# Mutational analysis of a computed minibinder against ComEB deoxycytidylate deaminase

The most distinctive feature of this site is a tryptophan on a target helix, a broad aromatic surface with methionine and leucine close by. The target is ComEB deoxycytidylate deaminase, an enzyme of the family that converts dCMP to dUMP; the sequence used may be one domain of it. The binder is an 80-residue helical minibinder. Structures and outcomes alike were computed, and no binding was measured in an assay.

Target sequence: MSWDSRWMDMAKLIATWSKDRSRTCGAVIVDDRNVLVSIGWNGFPRGIDDDVDARHERPAKYKWTEHAERNAIFNAAANGHPTRGCTMFLPWYPCADCARAIIQSGISAIVCTEPDWNDHIWAADFSVVKEMLEESEVSIRFYI

Starting binder sequence: QRKISEEELKQAKENVKKVIKFYDKKKEEGKLSEKEKKEAKKLIKDLFGDNSLLAKLYNDPEFKGEGLADKFLESALELN

This is the structural model for those sequences.
Amino acid sequence: MSWDSRWMDMAKLIATWSKDRSRTCGAVIVDDRNVLVSIGWNGFPRGIDDDVDARHERPAKYKWTEHAERNAIFNAAANGHPTRGCTMFLPWYPCADCARAIIQSGISAIVCTEPDWNDHIWAADFSVVKEMLEESEVSIRFYI
Amino acid sequence: QRKISEEELKQAKENVKKVIKFYDKKKEEGKLSEKEKKEAKKLIKDLFGDNSLLAKLYNDPEFKGEGLADKFLESALELN
């Protein structure tokens, strides 16, 4: 099993711990020596009651829920682990908000699932993310 | 930054081996009881619930170099 496959499988496992009722996501951050730095899954922030039904309903959930990518980055920060030069593994394509967080954390590479470039809802957002990552020189490769 | 004791690391490795034992049992017997499934899921979640411990575990030479990481991940994916 390749290291890319191991990290992607870990991200998929981590996603299963999300209590999100529509989409689950996991993220893994690894340094340039294939050393695990951090993980995250989407969900409510630490200590917040995630058994309150109203908080899982749209549109309230968009205020209560934190993304897997941002959780992985902030977990690294909270534990004193630098993310500069690291690679993030995602079984998903990041949204623009998470792409900005990835850039600002100094992460230099993403391994992720290729998005549907023709998605009627998300294609424009994916296009902006692609441009953003290219200009910031964050490399991306797709895992099949 | 939380420092991980040698005792905590030893306990984490023992818990990984428990998860692998559940996986081996499922393969040999075709199933686990609901109690066994719940215990396996709890061990898996507890191991991943502490970023410092998980990072220390995955950087440990014994864990990385003896195929324990591969076996654990295979077991966790199947049992979770």

The tryptophan is target W17. It shares its helix with target R6, D9, M10 and L13, and beside that helix lie a loop (V35, L36) and a strand (S38, I39). In the starting design, binder I44 and F48 on helix 2 covered W17. Binder helix 3 supplied L54 against L36 and I39, Y58 against M10, and N59 against V35, while the N51 side chain hydrogen-bonded to the backbone of I39. Binder helix 5 ran along the target helix with L73, A76 and L77, and its D70 formed a salt bridge with R6. Binder N80, near the C-terminus, met L13 and hydrogen-bonded with T16 and W17.

## 1. A76Q

The first candidate carried one mutation, A76Q, on binder helix 5. It was predicted to diminish binding, so the starting design remained the best. A76 had been a small contact against target L13. The candidate's placement on the target was too uncertain for new contacts to be read. Glutamine is longer and polar, which probably suits the space beside a leucine poorly.

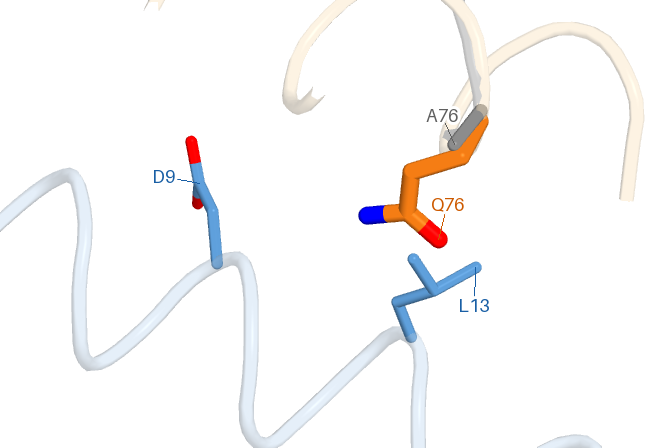
Close-up of A76Q laid onto the earlier design's pose, with the old side chain in gray, the new one in orange and target residues D9 and L13 in blue. Each close-up shows one of several predicted models, with close polar atoms joined by dashes; only those that persist from model to model count as bonds in the text.

## 2. L77F

This candidate changed the neighboring helix 5 residue, L77F. Predicted affinity was lower, and the mutation was not kept. L77 had rested against target D9 and L13. No reliable arrangement was predicted for F77, so its contacts are unknown. The larger, rigid ring may have been too bulky for a place that leucine filled.

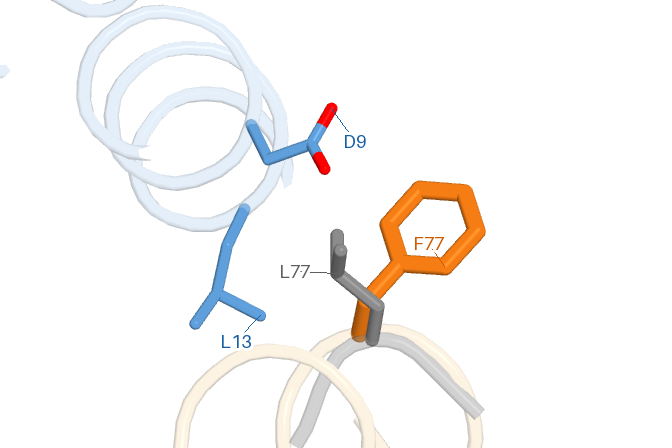
Close-up of L77F laid onto the earlier design's pose, with target residues D9 and L13.

## 3. N59S, K64R, L73I

Three mutations were combined: N59S on binder helix 3, K64R on helix 4 and L73I on helix 5. The candidate came out behind the best design so far in the prediction, and none was carried forward. Previously N59 had touched target V35, K64 had lain against target W3, and L73 had spanned target R6, D9 and M10. The new interface was not predicted confidently, and the three effects cannot be separated. One possible factor is that serine is shorter than asparagine and reaches less far toward V35.

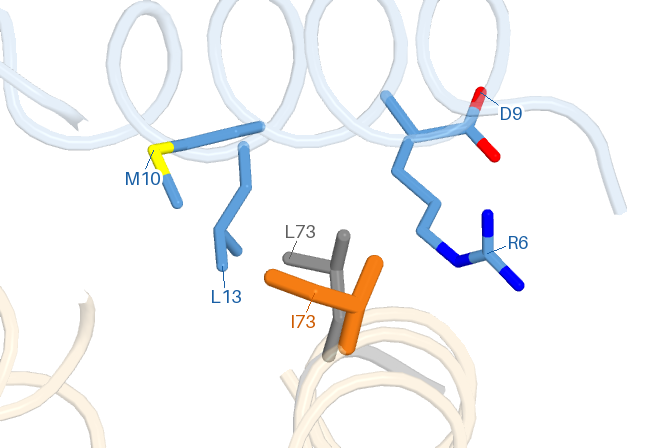
Close-up of L73I, with target residues R6, D9, M10 and L13.

## 4. F48L, L54M, L73F

This candidate joined F48L on binder helix 2, L54M on helix 3 and L73F on helix 5. It was expected to be a weaker binder, and the best design so far stood. F48 had covered target M10, L13 and W17; L54 had touched L36 and I39; L73 had met R6, D9 and M10. The replacement contacts could not be read with any confidence. Losing the aromatic ring at position 48, opposite W17, may have contributed, but the combination does not isolate it.

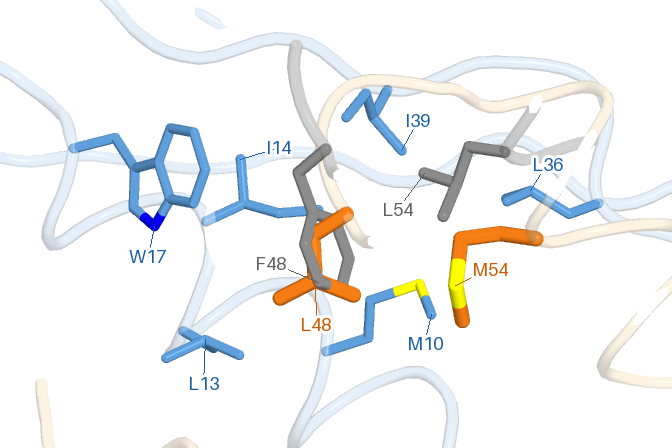
Close-up of F48L and L54M, with target residues M10, L13, I14, W17, L36 and I39.

## 5. A76S

Position 76 was revisited with a single mutation, A76S. Predicted affinity was essentially unchanged, and the best design so far kept its alanine. Where A76 had sat firmly against target L13, S76 made only marginal contact with it. Serine is nearly as small as alanine, which probably explains why it was tolerated where glutamine was not.

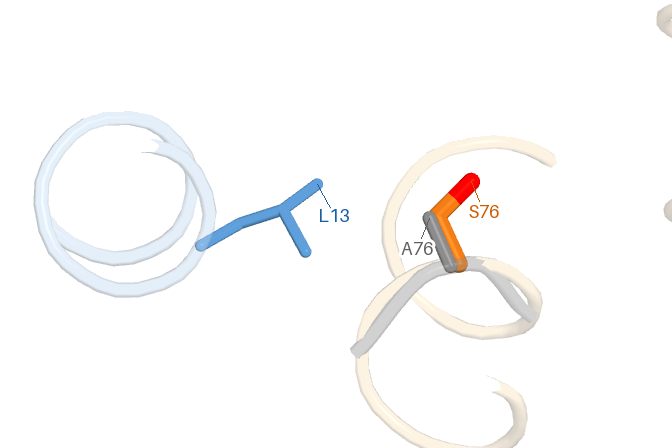
Close-up of A76S, with target residue L13.

## 6. A55E

The single mutation here was A55E, on binder helix 3. It was predicted to diminish binding and was dropped. A55 had made only slight contact with target L36. The candidate's pose was not dependable enough to show what E55 touched. A negative charge next to a nonpolar leucine is likely to be unfavorable.

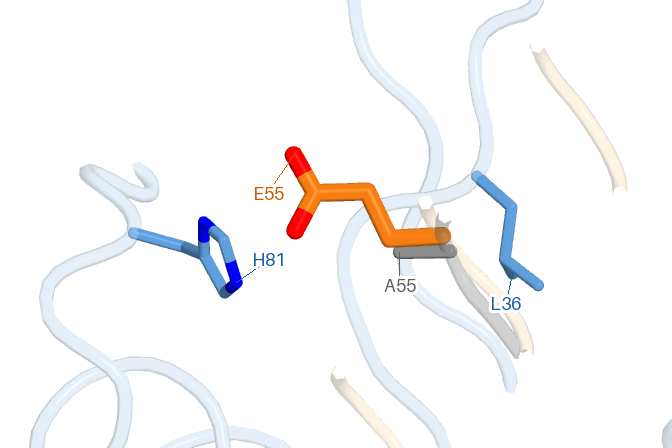
Close-up of A55E laid onto the earlier design's pose, with target residues L36 and H81.

## 7. L73F

This candidate tested L73F on its own. It came out behind in the prediction, and L73 was retained. The leucine had bridged target R6, D9 and M10, and the contacts of F73 could not be assigned. The ring is probably too large for this place. The result also makes F73 a plausible part of the loss in candidate 4, without clearing the two mutations that accompanied it there.

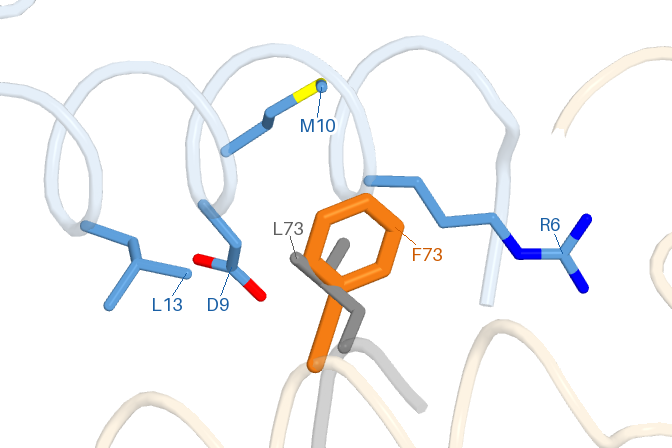
Close-up of L73F, with target residues R6, D9, M10 and L13.

## 8. D70K

One residue on binder helix 5 was changed, D70K. The candidate was expected to be a weaker binder, so D70 stayed. D70 had formed a salt bridge with target R6. No trustworthy pose was obtained for the lysine version. Reversing the charge places two positive side chains near each other, which should repel rather than attract.

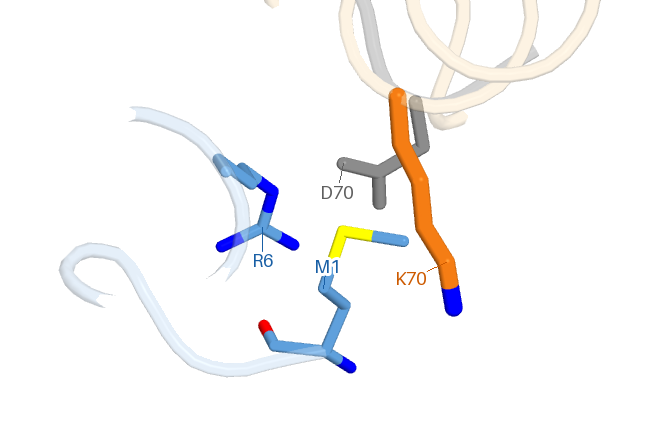
Close-up of D70K laid onto the earlier design's pose, with target residues M1 and R6.

## 9. F48W, L77A, N80D

Three mutations came together: F48W on binder helix 2, L77A on helix 5 and N80D in the C-terminal loop. Predicted affinity was lower, and all three were set aside. F48 had lain over target M10, L13 and W17, L77 against D9 and L13, and N80 had combined contact with L13 and hydrogen bonds with T16 and W17. The altered interface could not be resolved. Alanine at 77 would fill less space against L13, a possible but unisolated cause.

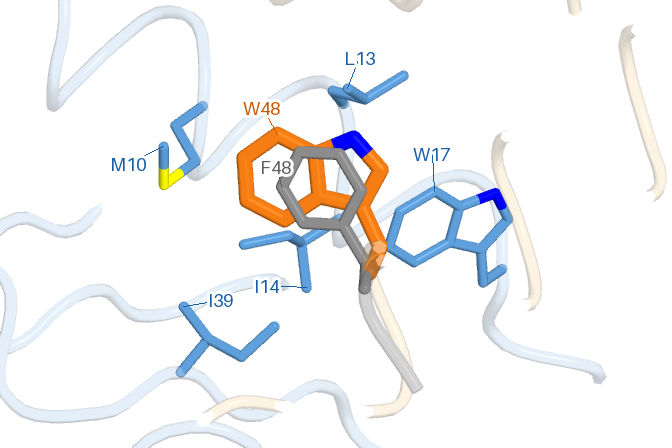
Close-up of F48W laid onto the earlier design's pose, with target residues M10, L13, I14, W17 and I39.

## 10. N59S, K64Y, L73I

This candidate repeated N59S and L73I from candidate 3 but paired them with K64Y. It was again predicted to diminish binding, and the best design so far did not change. The original residues had contacted target V35 (N59), W3 (K64) and R6, D9 and M10 (L73). As the new contacts were uncertain, they do not explain the result. Swapping arginine for tyrosine at position 64 did not rescue the pair, which leaves N59S and L73I under suspicion but not separately tested.

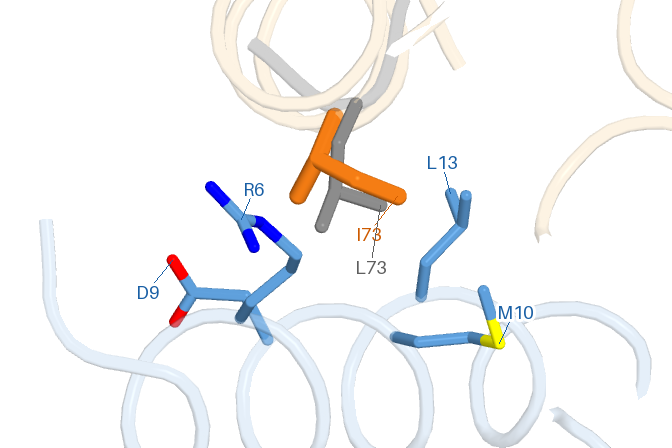
Close-up of L73I, with target residues R6, D9, M10 and L13.

## 11. K45M, N51Q, A55I

The mutations were K45M on binder helix 2, with N51Q and A55I on helix 3. The candidate came out ahead in the prediction and became the best design so far, so all three were carried forward. K45 had only grazed target W17, whereas M45 lay firmly against it. N51 had hydrogen-bonded to the backbone of I39; Q51 kept that bond, added one to S38, and touched I39 and N75. I55 made fuller contact with L36 and also reached V37. N59, though unchanged, gained a hydrogen bond to the backbone of L36. More nonpolar surface against W17 and L36 probably helped, although the share of each mutation is unknown.

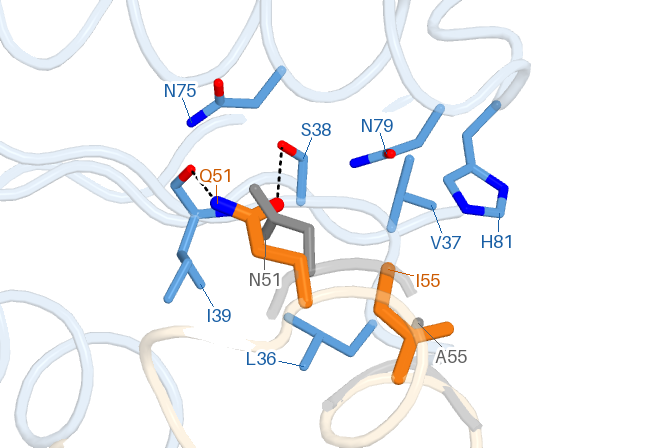
Close-up of N51Q and A55I, with target residues L36, V37, S38, I39, N75, N79 and H81.

## 12. F48I, L54E, N80D

On the new best design, this candidate combined F48I, L54E and N80D. Predicted affinity was far lower, and none was kept. F48 had contacted target M10, L13, I14 and W17; L54 had contacted L36 and I39; N80 had touched L13 and W17 while hydrogen-bonding with T16 and W17. The new pose was not reliable. A charged glutamate in place of a leucine facing L36 and I39 is a likely contributor, but the three changes were never separated.

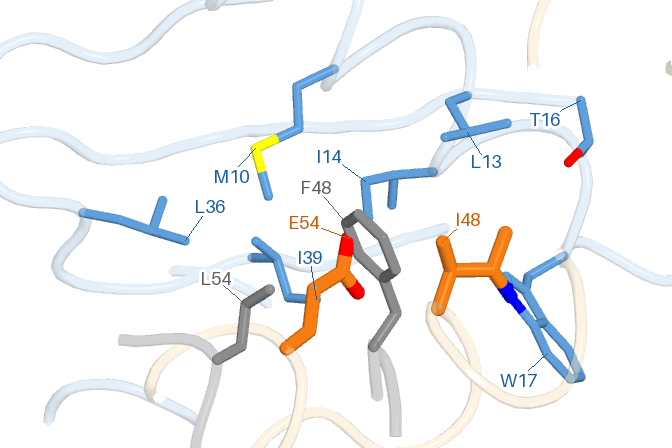
Close-up of F48I and L54E, with target residues M10, L13, I14, T16, W17, L36 and I39.

## 13. I44V, M45V, F48V

Three binder helix 2 residues became valine: I44V, M45V and F48V. The candidate was expected to be a weaker binder, and the best design so far was unchanged. V44 made only light contact with target L13 and W17, V45 still met W17, and V48 kept L13, I14 and W17 but lost M10. Elsewhere Q51 gained a hydrogen bond to N75, while L54 lost I39, N59 lost V35 and N80 lost L13. Valine is smaller than each residue it replaced, so the group probably covered the target less fully.

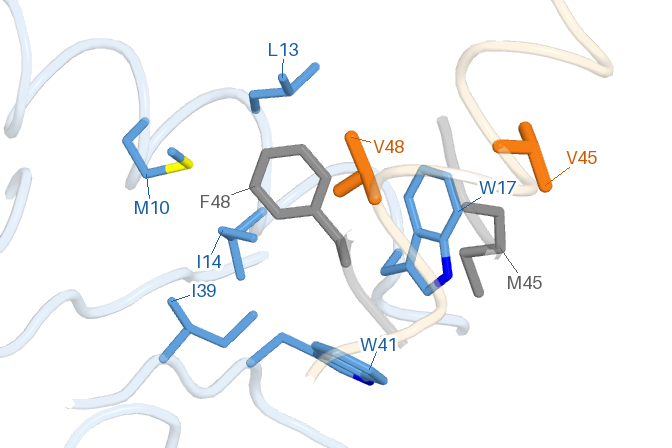
Close-up of F48V and M45V, with target residues M10, L13, I14, W17, I39 and W41.

## 14. Y58F

A single mutation, Y58F, was made on binder helix 3. It was predicted to boost binding, and F58 was carried into the best design so far. Y58 had touched target W7, M10 and L36; F58 kept M10 and L36 but not W7. Binder N59 gained contact with L36, A69 with R6, and L77 with K12. Phenylalanine lacks tyrosine's polar hydroxyl, which probably suits the nonpolar M10 and L36 better.

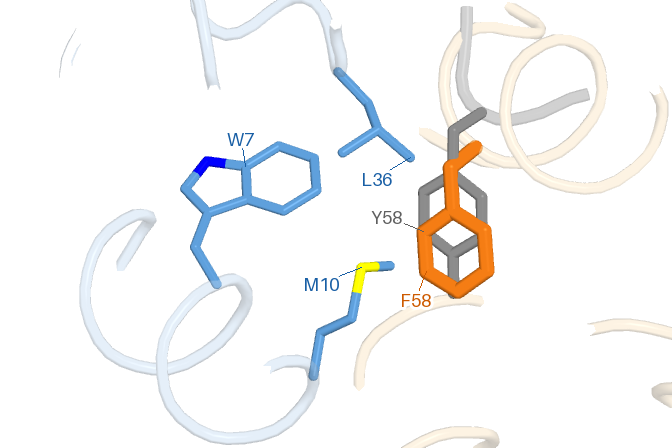
Close-up of Y58F, with target residues W7, M10 and L36.

## 15. F58M

The same position was changed again, this time as F58M. Predicted affinity fell by a large margin, and F58 stayed. M58 held no steady contact with the target, so the F58 contacts with M10 and L36 disappeared. Q51 also lost its hydrogen bonds to S38 and to the backbone of I39, and N59 lost L36. Methionine is nonpolar too, which suggests that the aromatic ring itself matters here.

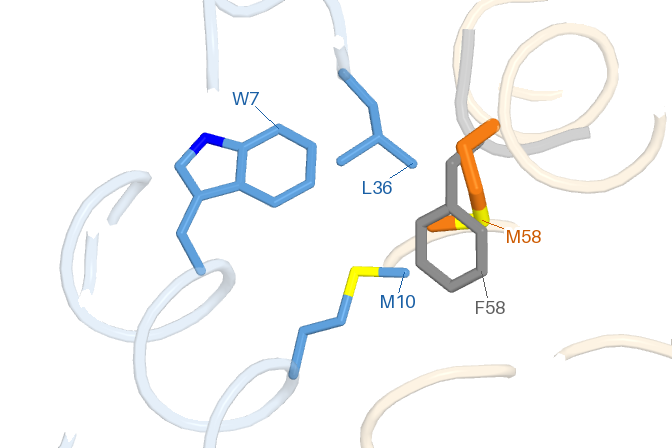
Close-up of F58M, with target residues W7, M10 and L36.

## 16. I44V, I55L, L73V

This candidate carried I44V on binder helix 2, I55L on helix 3 and L73V on helix 5. It came out behind the best design so far, and no mutation was retained. V44 still met target W17, and L55 still met L36 and V37. V73, however, kept D9 and picked up L13 while losing R6 and M10. N80 also lost L13. The smaller valine at 73 is the likeliest weak point, though its effect was not isolated.

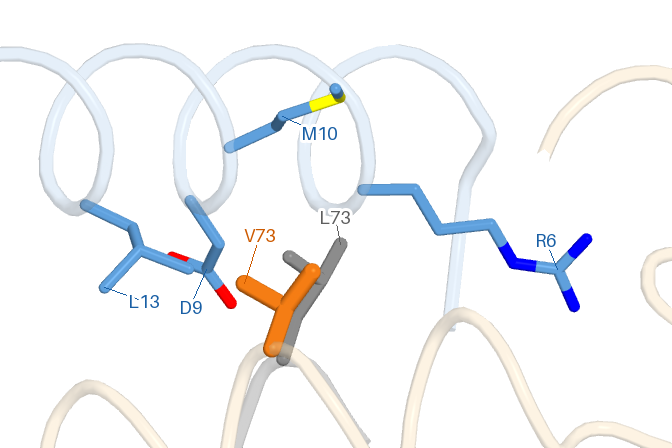
Close-up of L73V, with target residues R6, D9, M10 and L13.

## 17. D70W

The mutation was D70W, on binder helix 5. It was predicted to diminish binding, and D70 was kept. The aspartate had touched target M1 and formed a salt bridge with R6. W70 instead lay against W3, R6 and W7, and A69 lost its contact with R6. The added aromatic contact apparently did not make up for the lost charge pairing.

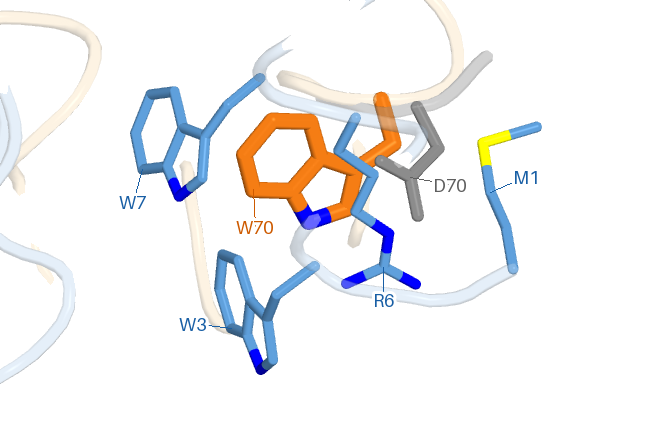
Close-up of D70W, with target residues M1, W3, R6 and W7.

## 18. F58D

Position 58 was changed once more, to aspartate: F58D. The candidate was expected to be a far weaker binder, and the best design so far held. F58 had rested on target M10 and L36. The pose with D58 was too uncertain to interpret. A negative charge facing two nonpolar side chains is a probable cause.

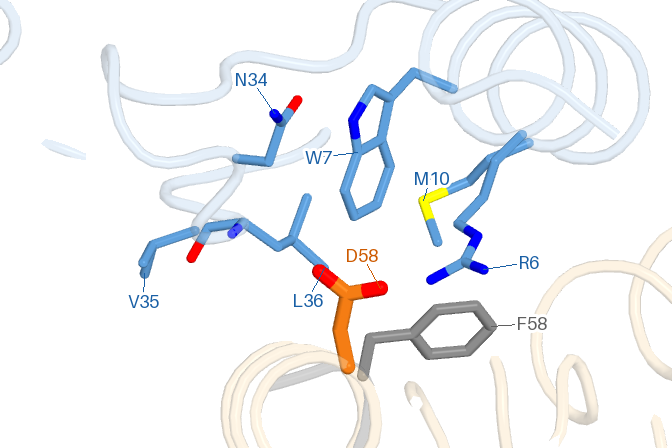
Close-up of F58D laid onto the earlier design's pose, with target residues R6, W7, M10, N34, V35 and L36.

## 19. K64A

One mutation was made on binder helix 4, K64A. Predicted affinity was far higher, and A64 entered the best design so far. K64 had lain against target W3, and that contact was lost. The hydrogen bond to R6 survived, since it is made by the binder's backbone at this position and not by the side chain. These contacts show why the change could be tolerated, but they do not explain so large a gain.

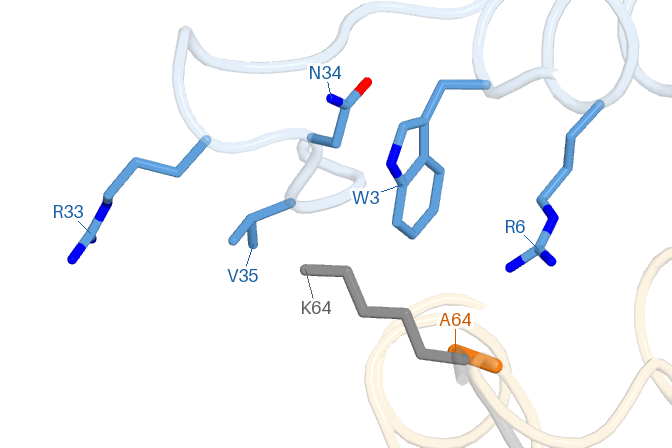
Close-up of K64A, with target residues W3, R6, R33, N34 and V35.

## Overall best design

Candidate 19 was the overall best, and it was predicted to bind far more strongly than the starting design. It differed from the start by K45M, N51Q, A55I, Y58F and K64A.

Final binder sequence: QRKISEEELKQAKENVKKVIKFYDKKKEEGKLSEKEKKEAKKLIMDLFGDQSLLIKLFNDPEFAGEGLADKFLESALELN

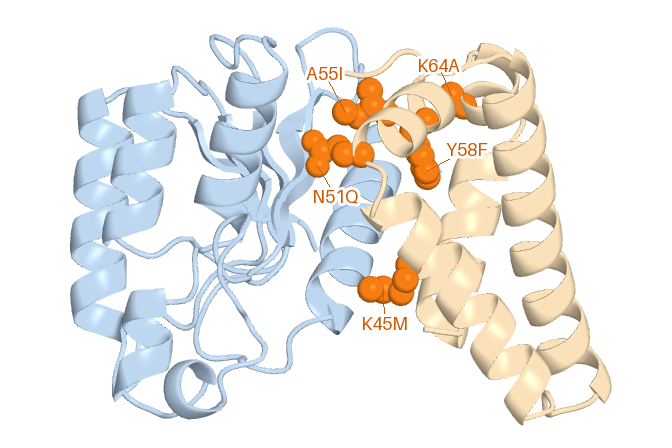
The whole final complex, with the target in pale blue, the binder in pale orange and the side chains that differ from the start as orange spheres.

## What this target wants from a binder

The predictions favor a nonpolar surface over target W17, M10 and L13, framed by a few well-placed polar contacts. On binder helix 2, I44, M45 and F48 supply that surface. Every replacement tried for F48 lost, but always in company, so the preference for phenylalanine is likely, not proven.

Binder position 58 gives the clearest lesson: single mutations favored phenylalanine over tyrosine, and strongly over methionine or aspartate, against target M10 and L36. Nearby, L54 and I55 face the L36 region, where nonpolar side chains are favored. Glutamate at 55 lost on its own; the gain from isoleucine came as part of a group.

On binder helix 5, leucine is favored at 73 and 77, and phenylalanine lost alone at both. Position 76 favors a small residue, with alanine and serine about equal and glutamine worse. D70 should keep its negative charge opposite target R6, since both lysine and tryptophan lost there.

For polar contacts, Q51 reaches S38 and the backbone of I39, although its benefit was never isolated. N59 and N80 are best left as asparagine, with the doubt that their replacements were tested only in groups. At position 64, alanine was strongly favored over lysine, for reasons the contacts leave open.

The changes to avoid are charge facing the nonpolar patch, a positive charge opposite R6, and oversized side chains on helix 5.